# Reading a Predicted Minibinder Interface on a Bacterial Ferredoxin

## The target and its binding site

The target is a ferredoxin from a candidate division KSB1 bacterium, and the chain shown may be one domain of a longer protein. Ferredoxins are small proteins that carry electrons on iron-sulfur clusters held by cysteines.

Target sequence: MPYIITEPCIGLVDGACRDLCPVNCIYLPEETRLPHDRRLNKMYVNPGECIECDACRDICPVGAIYREDQVPQQWQAYVTAEYAAFV

The binder is a minibinder of 80 residues, with a short strand (strand 1) followed by three helices.

Starting binder sequence: NYRTIRVRGEEIRVPRYVLREFIRGIRRFTRRNIRRIRREGLSRREIHREMLRFALREFRREGREEAIRFVREHYRRQLQ

Backbone model:
Amino acid sequence: MPYIITEPCIGLVDGACRDLCPVNCIYLPEETRLPHDRRLNKMYVNPGECIECDACRDICPVGAIYREDQVPQQWQAYVTAEYAAFV
Amino acid sequence: NYRTIRVRGEEIRVPRYVLREFIRGIRRFTRRNIRRIRREGLSRREIHREMLRFALREFRREGREEAIRFVREHYRRQLQ
Repeated sequence: MPYIITEPCIGLVDGACRDLCPVNCIYLPEETRLPHDRRLNKMYVNPGECIECDACRDICPVGAIYREDQVPQQWQAYVTAEYAAFV
Repeated sequence: NYRTIRVRGEEIRVPRYVLREFIRGIRRFTRRNIRRIRREGLSRREIHREMLRFALREFRREGREEAIRFVREHYRRQLQ
């Protein structure tokens, strides 16, 4: 299951996760396929490219990154947002 | 026996054993270096050079050559 970047990243957009990703599957909002008015101000994981290495979760300064099946229930909308960003 | 990974809309098939060993090396590198990476502000290029070298070196028997091929193919597709 791929990793999902959730609420704590909103407005922070630290970026270390993008630098550490061994397969370069973590993107800035402007690097997604979303139109400008649908971009959340957070980093995005492309679920199809993620190899589930857990490196990004460890370096996140605010604990925003979860494996899809571990995303808290209140943040399930971020799962949908992640998948929609790269269609 | 294989995991399919999509890169830029194309698929790369990687043997699960190879991916597992590569991931193990990535996780070990990260845990050992996470504070240094942040403290020193290493660039993406510097991080990848060290991380990939470490992970490929951690292969003990077979699979290293396939992991090298995976890494090369991944970067080729990223540049398209």

Everything here, structures and outcomes alike, is computed; nothing has been measured in a laboratory.

The site on the target combines two helical stretches with the loops beside them. One part runs through Asp14, Arg18, Asp19 and Leu20 into a loop with Pro22, Val23 and Asn24. The other runs from Glu49, Ile51, Glu52 and Cys53 into a helix with Ala55, Asp58 and Ile59, then on to Pro61. It is a mixed surface: greasy patches at Leu20, Pro22, Val23, Ile51 and Ile59, with acidic residues scattered among them. Each swap below is made on the current lead, which at first is the starting binder, and a design replaces the lead only if it is predicted to bind better.

## Helix 1 at the cysteine loop, and the outer face of helix 3

The first swap is R27K, in helix 1 of the binder. In the current lead, the side chain of Arg27 hydrogen-bonds to the backbone of target residues Glu52 and Cys53 and rests against Cys53 and Asp54. The swap is computed to be neutral, so the lead stays as it is. Lys27 lands somewhere else, hydrogen-bonding to the backbone of Asp19 and lying against Leu20 and Pro22, because the whole binder is posed differently. Both side chains are positively charged, which may help the binder find an equally good placement on this acidic surface.

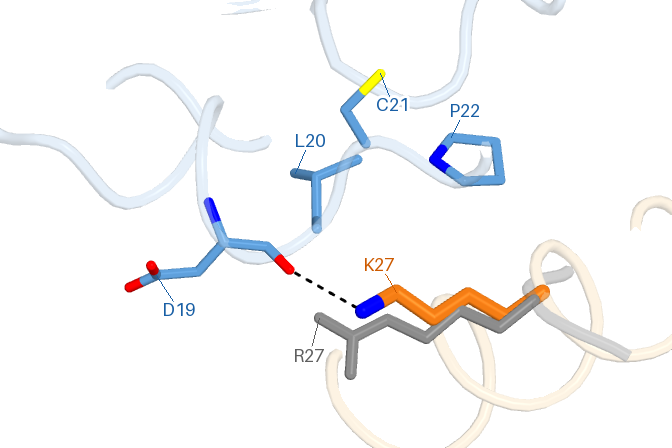
Close-up of R27K, with the old side chain in gray, the new one in orange and target residues Asp19, Leu20, Cys21 and Pro22 in blue. Only one of the repeated predictions is pictured each time, with dashes for its possible hydrogen bonds; the text follows the consensus of the predictions, so the two can differ.

Next comes F70Y, in helix 3. Phe70 sits at the margin, making only light contact with Val23 of the target. This design, too, is computed to be neutral and is not carried forward. Tyr70 has no lasting contact with the target. Elsewhere, the binder's Arg44 gains a salt bridge with Asp19, while Arg8 loses a backbone hydrogen bond to Glu49, and Leu19 and Phe22 come away from Ile51. Since the old residue contributed little contact, a small change in its polarity probably matters little.

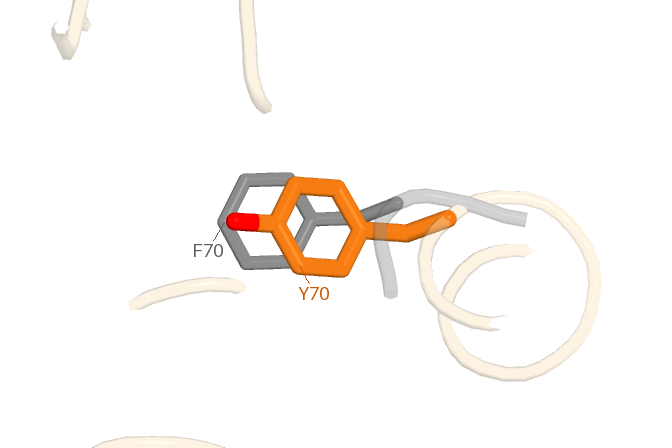
Close-up of F70Y in helix 3, where no target residue is close enough to be drawn.

## The rim where helix 2 and helix 3 meet the Asn24 loop

R44K is a swap in helix 2. Arg44 of the binder lies against the target's Arg18 and Asp19 and hydrogen-bonds to Asn24, although its charge sits close to the like charge of Arg18. Replacing it is computed to be neutral, and the current lead remains. Lys44 keeps the contact with Asp19 and the hydrogen bond to Asn24. Two contacts disappear elsewhere: the backbone hydrogen bond from Arg8 to Glu49, and the one from the side chain of His74 to the backbone of Val23. The likely reason for the even result is that lysine preserves the positive charge beside Asp19.

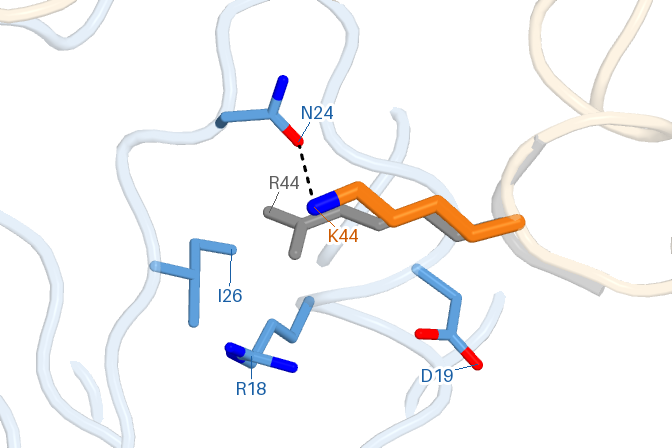
Close-up of R44K, with target residues Arg18, Asp19, Asn24 and Ile26.

Y75N changes helix 3, where Tyr75 only grazes Pro22 and Asn24. The outcome is again computed to be neutral, with no change of lead. Asn75 still grazes Asn24. Around it, Phe22 now meets Pro22, His48 hydrogen-bonds to Asn24, and Gln78 hydrogen-bonds to the target's Tyr27, while Arg8 loses its backbone hydrogen bond to Glu49. Tyr75 was a peripheral residue, so losing its ring probably costs little.

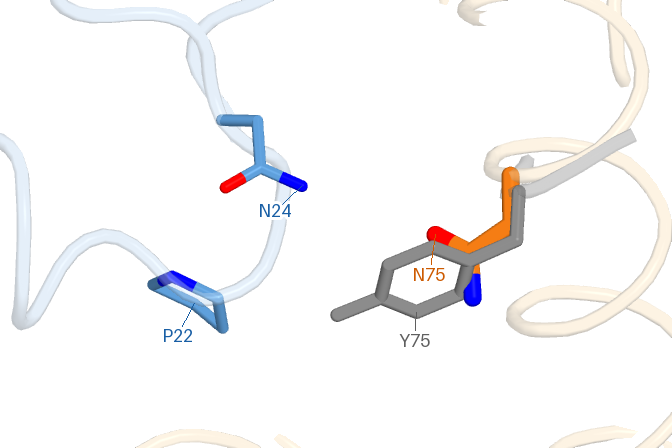
Close-up of Y75N, with target residues Pro22 and Asn24.

## Strand 1 at Ile51, and the inner faces of helices 1 and 2

The swap I5R falls in strand 1. Ile5 of the binder sits directly against Ile51 of the target, one greasy side chain on another. This design is computed to be strongly unfavorable, and it is dropped. The model no longer settles on a trustworthy placement for the binder, so there are no new contacts to interpret. A plausible reason is that a charged side chain is a poor partner for the greasy Ile51.

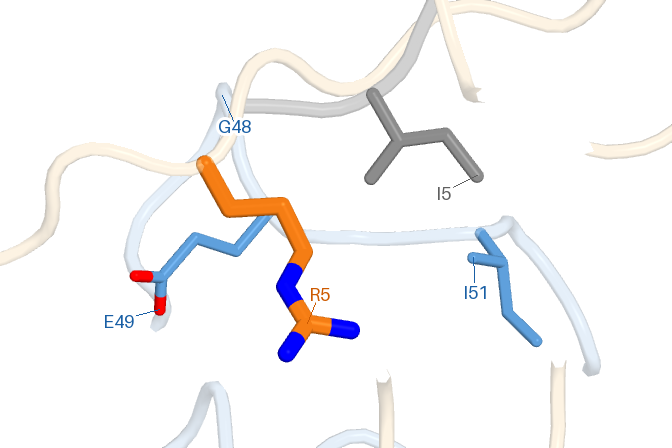
Close-up of I5R, laid onto the earlier design's pose, with target residues Gly48, Glu49 and Ile51.

I47S is in helix 2, where Ile47 covers Asp19 and Leu20 of the target. The design is computed to be unfavorable, and the current lead stands. Ser47 makes only slight contact with the same two residues. Three hydrogen bonds to the target's backbone also vanish: Arg38 to Ile59, His48 to Asp19, and His74 to Val23. Serine is smaller and more polar than isoleucine, so it probably covers Leu20 less well.

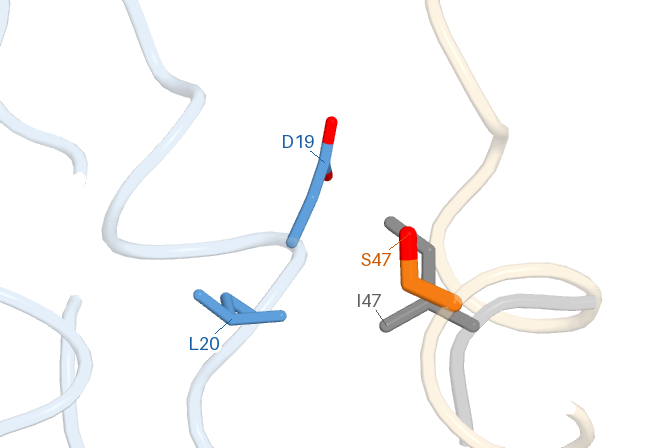
Close-up of I47S, with target residues Asp19 and Leu20.

T30R returns to helix 1. Thr30 is a small side chain resting on Ala55 of the target. Putting arginine there is computed to be unfavorable, so threonine stays. Yet the new residue makes more contacts than the old one: Arg30 forms a salt bridge with Asp54, hydrogen-bonds to that residue's backbone and still touches Ala55. It also brings its charge near the target's Arg57. Tyr75 gains a hydrogen bond to the backbone of Pro22, while Arg38 leaves Pro61 and His48 leaves Pro22. Perhaps the bulk of arginine disturbs the fit around it. The lesson is that a new salt bridge does not guarantee a better prediction.

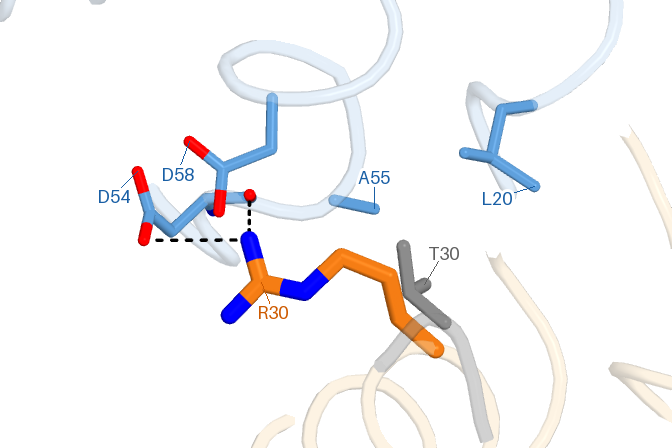
Close-up of T30R, with target residues Leu20, Asp54, Ala55 and Asp58.

## The Gly48 edge, helix 2 at Pro22, and the back of helix 1

With R6L, attention moves to the edge of strand 1. Arg6 pairs backbone to backbone with Gly48 of the target and also lies against it. The swap is computed to be neutral, and the lead does not change. Leu6 touches Gly48 and Glu49 only lightly. Arg27, meanwhile, trades its hydrogen bonds to the backbone of Glu52 and Cys53 for a salt bridge with Asp54. The side chain of Arg6 had no salt bridge to lose, which may be why its charge can be spared.

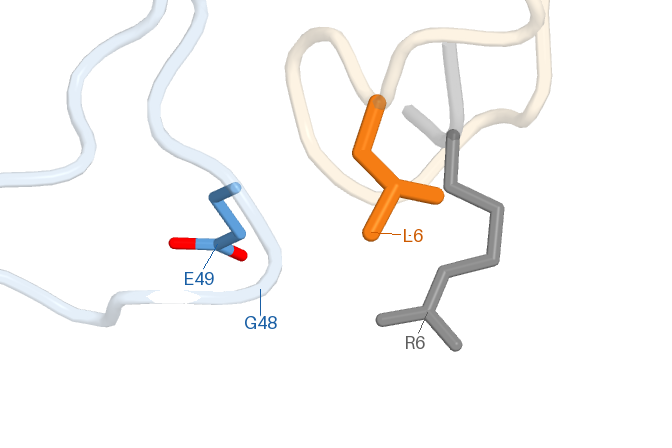
Close-up of R6L, with target residues Gly48 and Glu49.

M51A trims a side chain in helix 2. Met51 of the binder reaches Leu20 and Pro22 of the target. The result is computed to be strongly unfavorable, and methionine is kept. Ala51 has no steady contact with the target at all. Its neighbors loosen as well: His48 leaves Pro22, and His74 loses both its packing on Val23 and its hydrogen bond to that residue's backbone. Alanine is probably too short to fill the space methionine occupied.

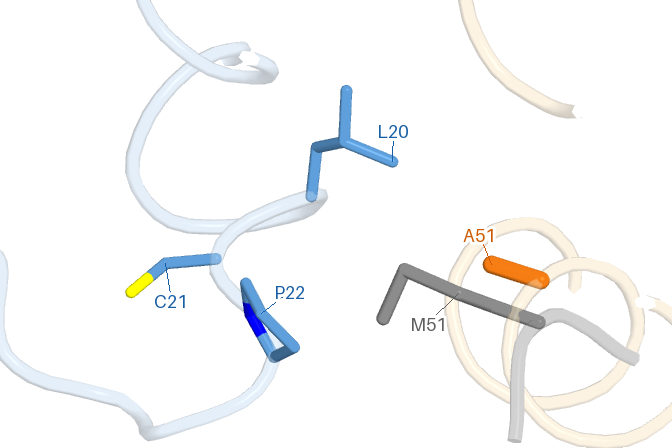
Close-up of M51A, with target residues Leu20, Cys21 and Pro22.

In E21D, an acid in helix 1 is replaced by a shorter acid. Glu21 has no steady contact with the target. The design is computed to be neutral and is not adopted. Asp21 has no steady contact either, though Arg27 again exchanges its two hydrogen bonds to the backbone of Glu52 and Cys53 for a salt bridge with Asp54. The swap keeps its charge and lies away from the interface, which fits the lack of effect.

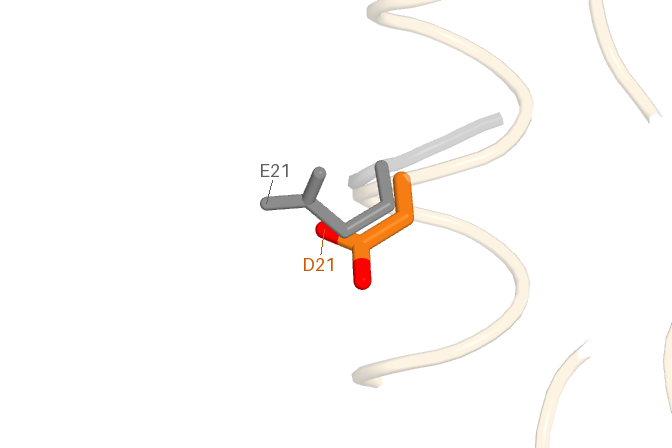
Close-up of E21D in helix 1, where no target residue is close enough to be drawn.

## Strand 1 again, at Gly48 and Ile51

R6M revisits the strand edge, where Arg6 pairs with the backbone of Gly48 and lies against it. Like R6L, this design is computed to be neutral, and the lead holds. Met6 keeps both the backbone pairing and the contact with Gly48. Arg27 makes the same exchange as before, gaining Asp54 and losing the backbone of Glu52 and Cys53. Taken together, the two swaps suggest that an uncharged side chain serves about as well as arginine here.

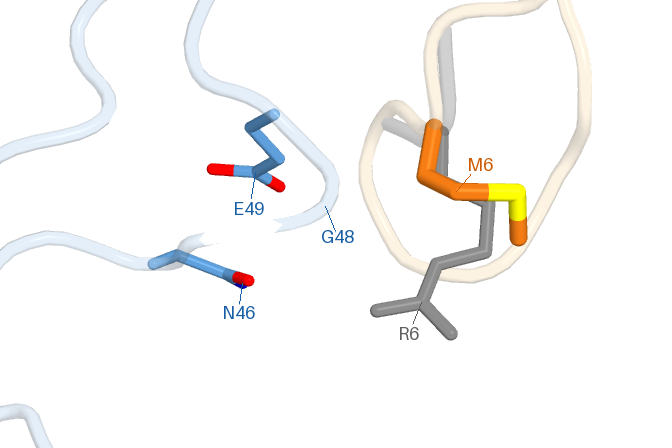
Close-up of R6M, with target residues Asn46, Gly48 and Glu49.

I5Q returns to the isoleucine that sits on the target's Ile51, this time bringing in a polar side chain without a charge. It is computed to be strongly unfavorable, and Ile5 remains. Gln5 still touches Ile51 and even adds a hydrogen bond to the backbone of Glu49, but Arg38 loses its salt bridge with Asp14 some distance away. As with I5R, the probable cause is polarity at a greasy contact, and the added hydrogen bond does not make up for it.

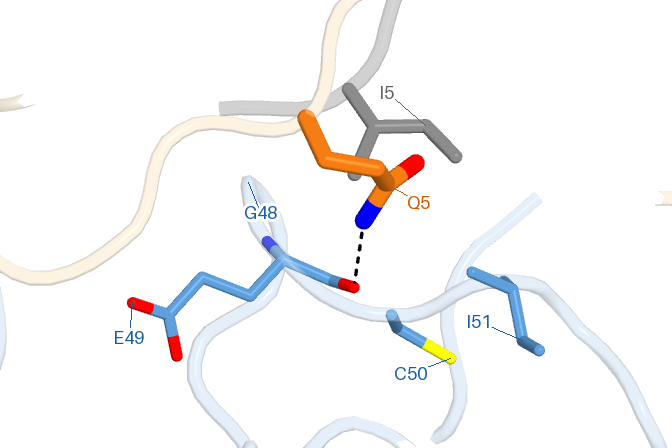
Close-up of I5Q, with target residues Gly48, Glu49, Cys50 and Ile51.

## Helix 3 over the Pro22 loop, and helix 1 beneath it

Q78L lies near the end of helix 3, where Gln78 rests on Asn24 of the target. This design is computed to be favorable, so Q78L is carried forward and becomes the current lead. Leu78 itself makes only light contact with Pro22 and Val23. Nearby, Val7 now meets Val23 and Phe22 meets Pro22, and Arg27 forms a salt bridge with Asp54. In return, Arg8 loses its backbone hydrogen bond to Glu49, Leu19 leaves Ile51, and Arg27 gives up the backbone of Glu52. A greasy side chain probably suits the neighborhood of Pro22 and Val23 better than a polar one, though such light contacts do not fully explain the gain.

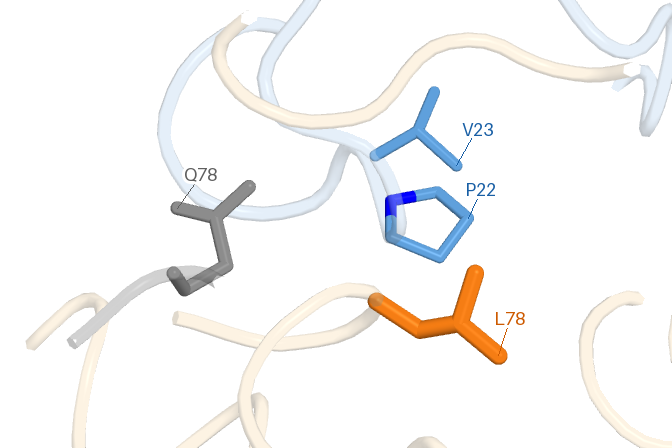
Close-up of Q78L, with target residues Pro22 and Val23.

The next swap, I26L, is made on that new lead. Ile26 in helix 1 fits against both Pro22 and Cys53 of the target. Exchanging it for leucine is computed to be strongly unfavorable, and isoleucine stays. Leu26 keeps Pro22 but loses Cys53. Phe22 also leaves Pro22, Thr30 leaves Leu20, and the backbone hydrogen bond from Gln80 to Asn24 is gone. The two side chains are equally greasy and have the same number of atoms, so the likely culprit is shape: isoleucine branches closer to the backbone.

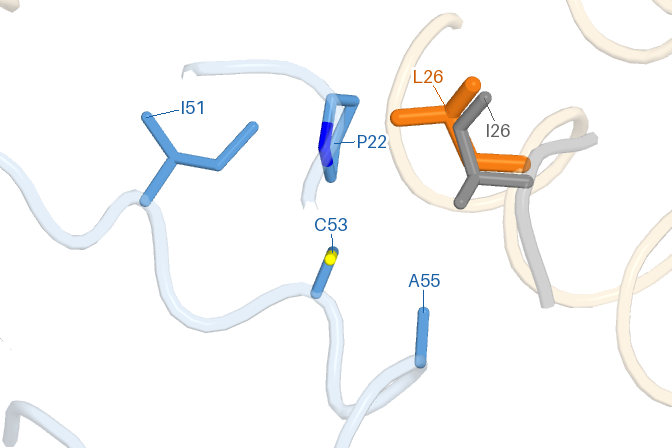
Close-up of I26L, with target residues Pro22, Ile51, Cys53 and Ala55.

## The far end of helix 1, and its center

R38L removes a charge near the end of helix 1. Arg38 forms a salt bridge with the target's Asp14, hydrogen-bonds to the backbone of Ile59 and lies against Pro61. The swap is computed to be unfavorable, leaving the lead unchanged. Leu38 does rest on Ile59. Arg27 regains its hydrogen bonds to the backbone of Glu52 and Cys53, giving up its salt bridge with Asp54 and moving away from the like charge of Arg57. Arg44 gains a salt bridge with Asp19, and Val7 leaves Val23. Losing the charge that pairs with Asp14 is the simplest explanation.

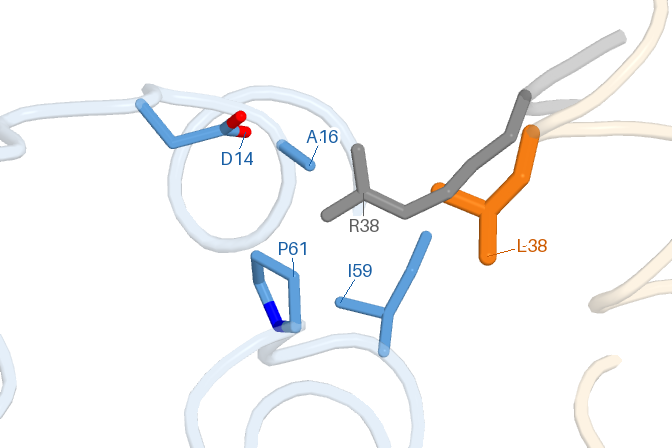
Close-up of R38L, with target residues Asp14, Ala16, Ile59 and Pro61.

I23L sits at the center of helix 1, where Ile23 touches Ile51 and Cys53. This design is computed to be unfavorable, and it is set aside. Leu23 touches the same two residues, so its own contacts do not explain the result. Phe22, however, comes away from both Pro22 and Ile51, while Arg27 swaps its Asp54 salt bridge for the backbone of Glu52 and Cys53. The different shape of leucine may push its neighbor out of place.

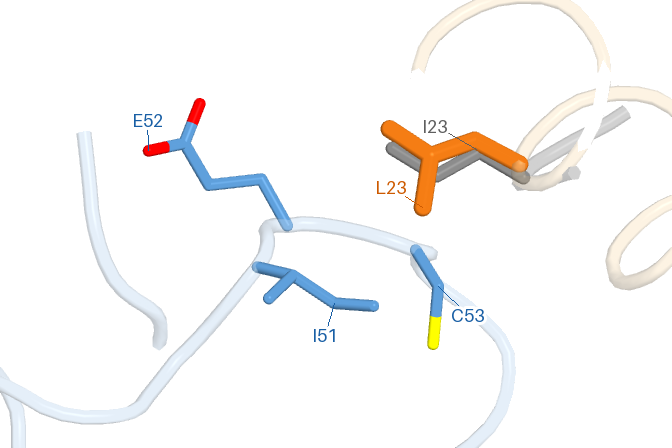
Close-up of I23L, with target residues Ile51, Glu52 and Cys53.

## Helix 3 beside Val23

H74L is one helical turn before Leu78. In the current lead, His74 has no steady contact with the target. The swap is computed to be favorable, so H74L joins Q78L in the new current lead. Leu74 lightly touches Pro22 and Val23. Arg27 regains the backbone of Glu52 and Cys53 but loses its contact and salt bridge with Asp54, and Arg38 now lies against Ile59. As at position 78, a greasy side chain probably suits Pro22 and Val23, but the contacts are again too slight to account for the whole gain.

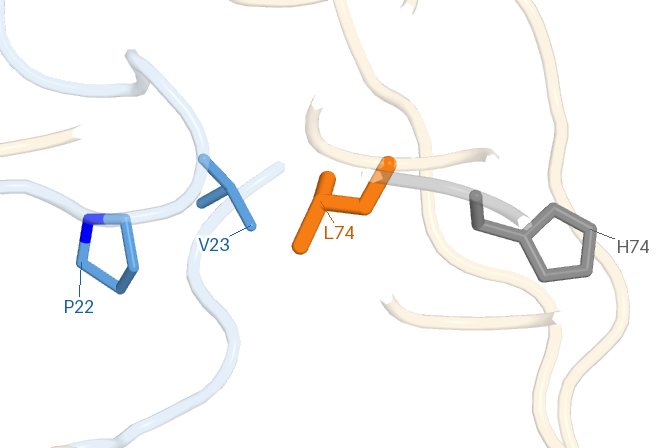
Close-up of H74L, with target residues Pro22 and Val23.

## The completed interface

The best design overall carries Q78L/H74L, and it is predicted to bind far better than the starting binder.

Final binder sequence: NYRTIRVRGEEIRVPRYVLREFIRGIRRFTRRNIRRIRREGLSRREIHREMLRFALREFRREGREEAIRFVRELYRRLLQ

In its confident model, Arg3 pairs with Glu52, Ile5 covers Ile51, and Val7 and Leu78 both meet Val23. Helix 1 runs across the center of the site, from Phe22 on Pro22 and Ile51 to Arg38 on Asp14 and Ile59. Helix 2 covers Leu20 with Ile47 and Met51.

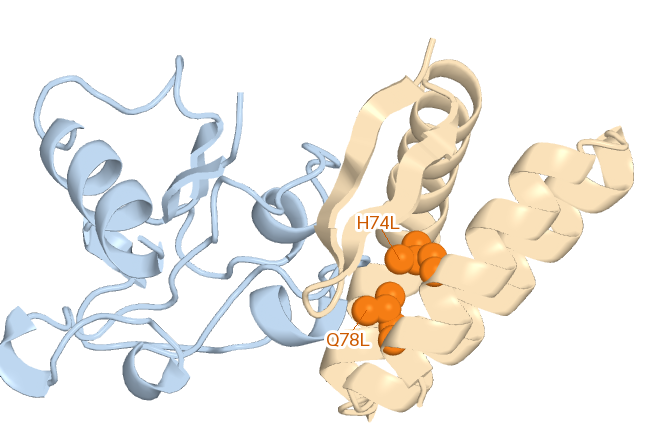
The whole final complex, with the target in pale blue, the binder in pale orange and the changed side chains at positions 74 and 78 as orange spheres.

## What this target wants from a binder

The predictions favor a greasy core. Position 5 wants isoleucine against Ile51; both a charged and a neutral polar replacement are computed to be strongly unfavorable. Positions 47 and 51 want side chains large and greasy enough to cover Leu20, with Met51 also reaching Pro22. At positions 23 and 26, the predictions prefer isoleucine to leucine, so shape appears to matter there as well as greasiness.

Around Pro22 and Val23, leucine at positions 74 and 78 is favored over histidine and glutamine, although the modelled contacts only partly show why. Charge helps in particular places: Arg38 suits Asp14, whereas arginine at position 30 is unfavorable despite its salt bridge with Asp54. A modest side chain such as threonine is the better choice on Ala55.

Other positions look forgiving. Position 6 accepts leucine or methionine, positions 27 and 44 accept lysine for arginine, and the single swaps tried at 21, 70 and 75 change little. What to avoid, then, is polarity against Ile51, shortened side chains over Leu20, and the assumption that one more hydrogen bond or salt bridge must improve the prediction.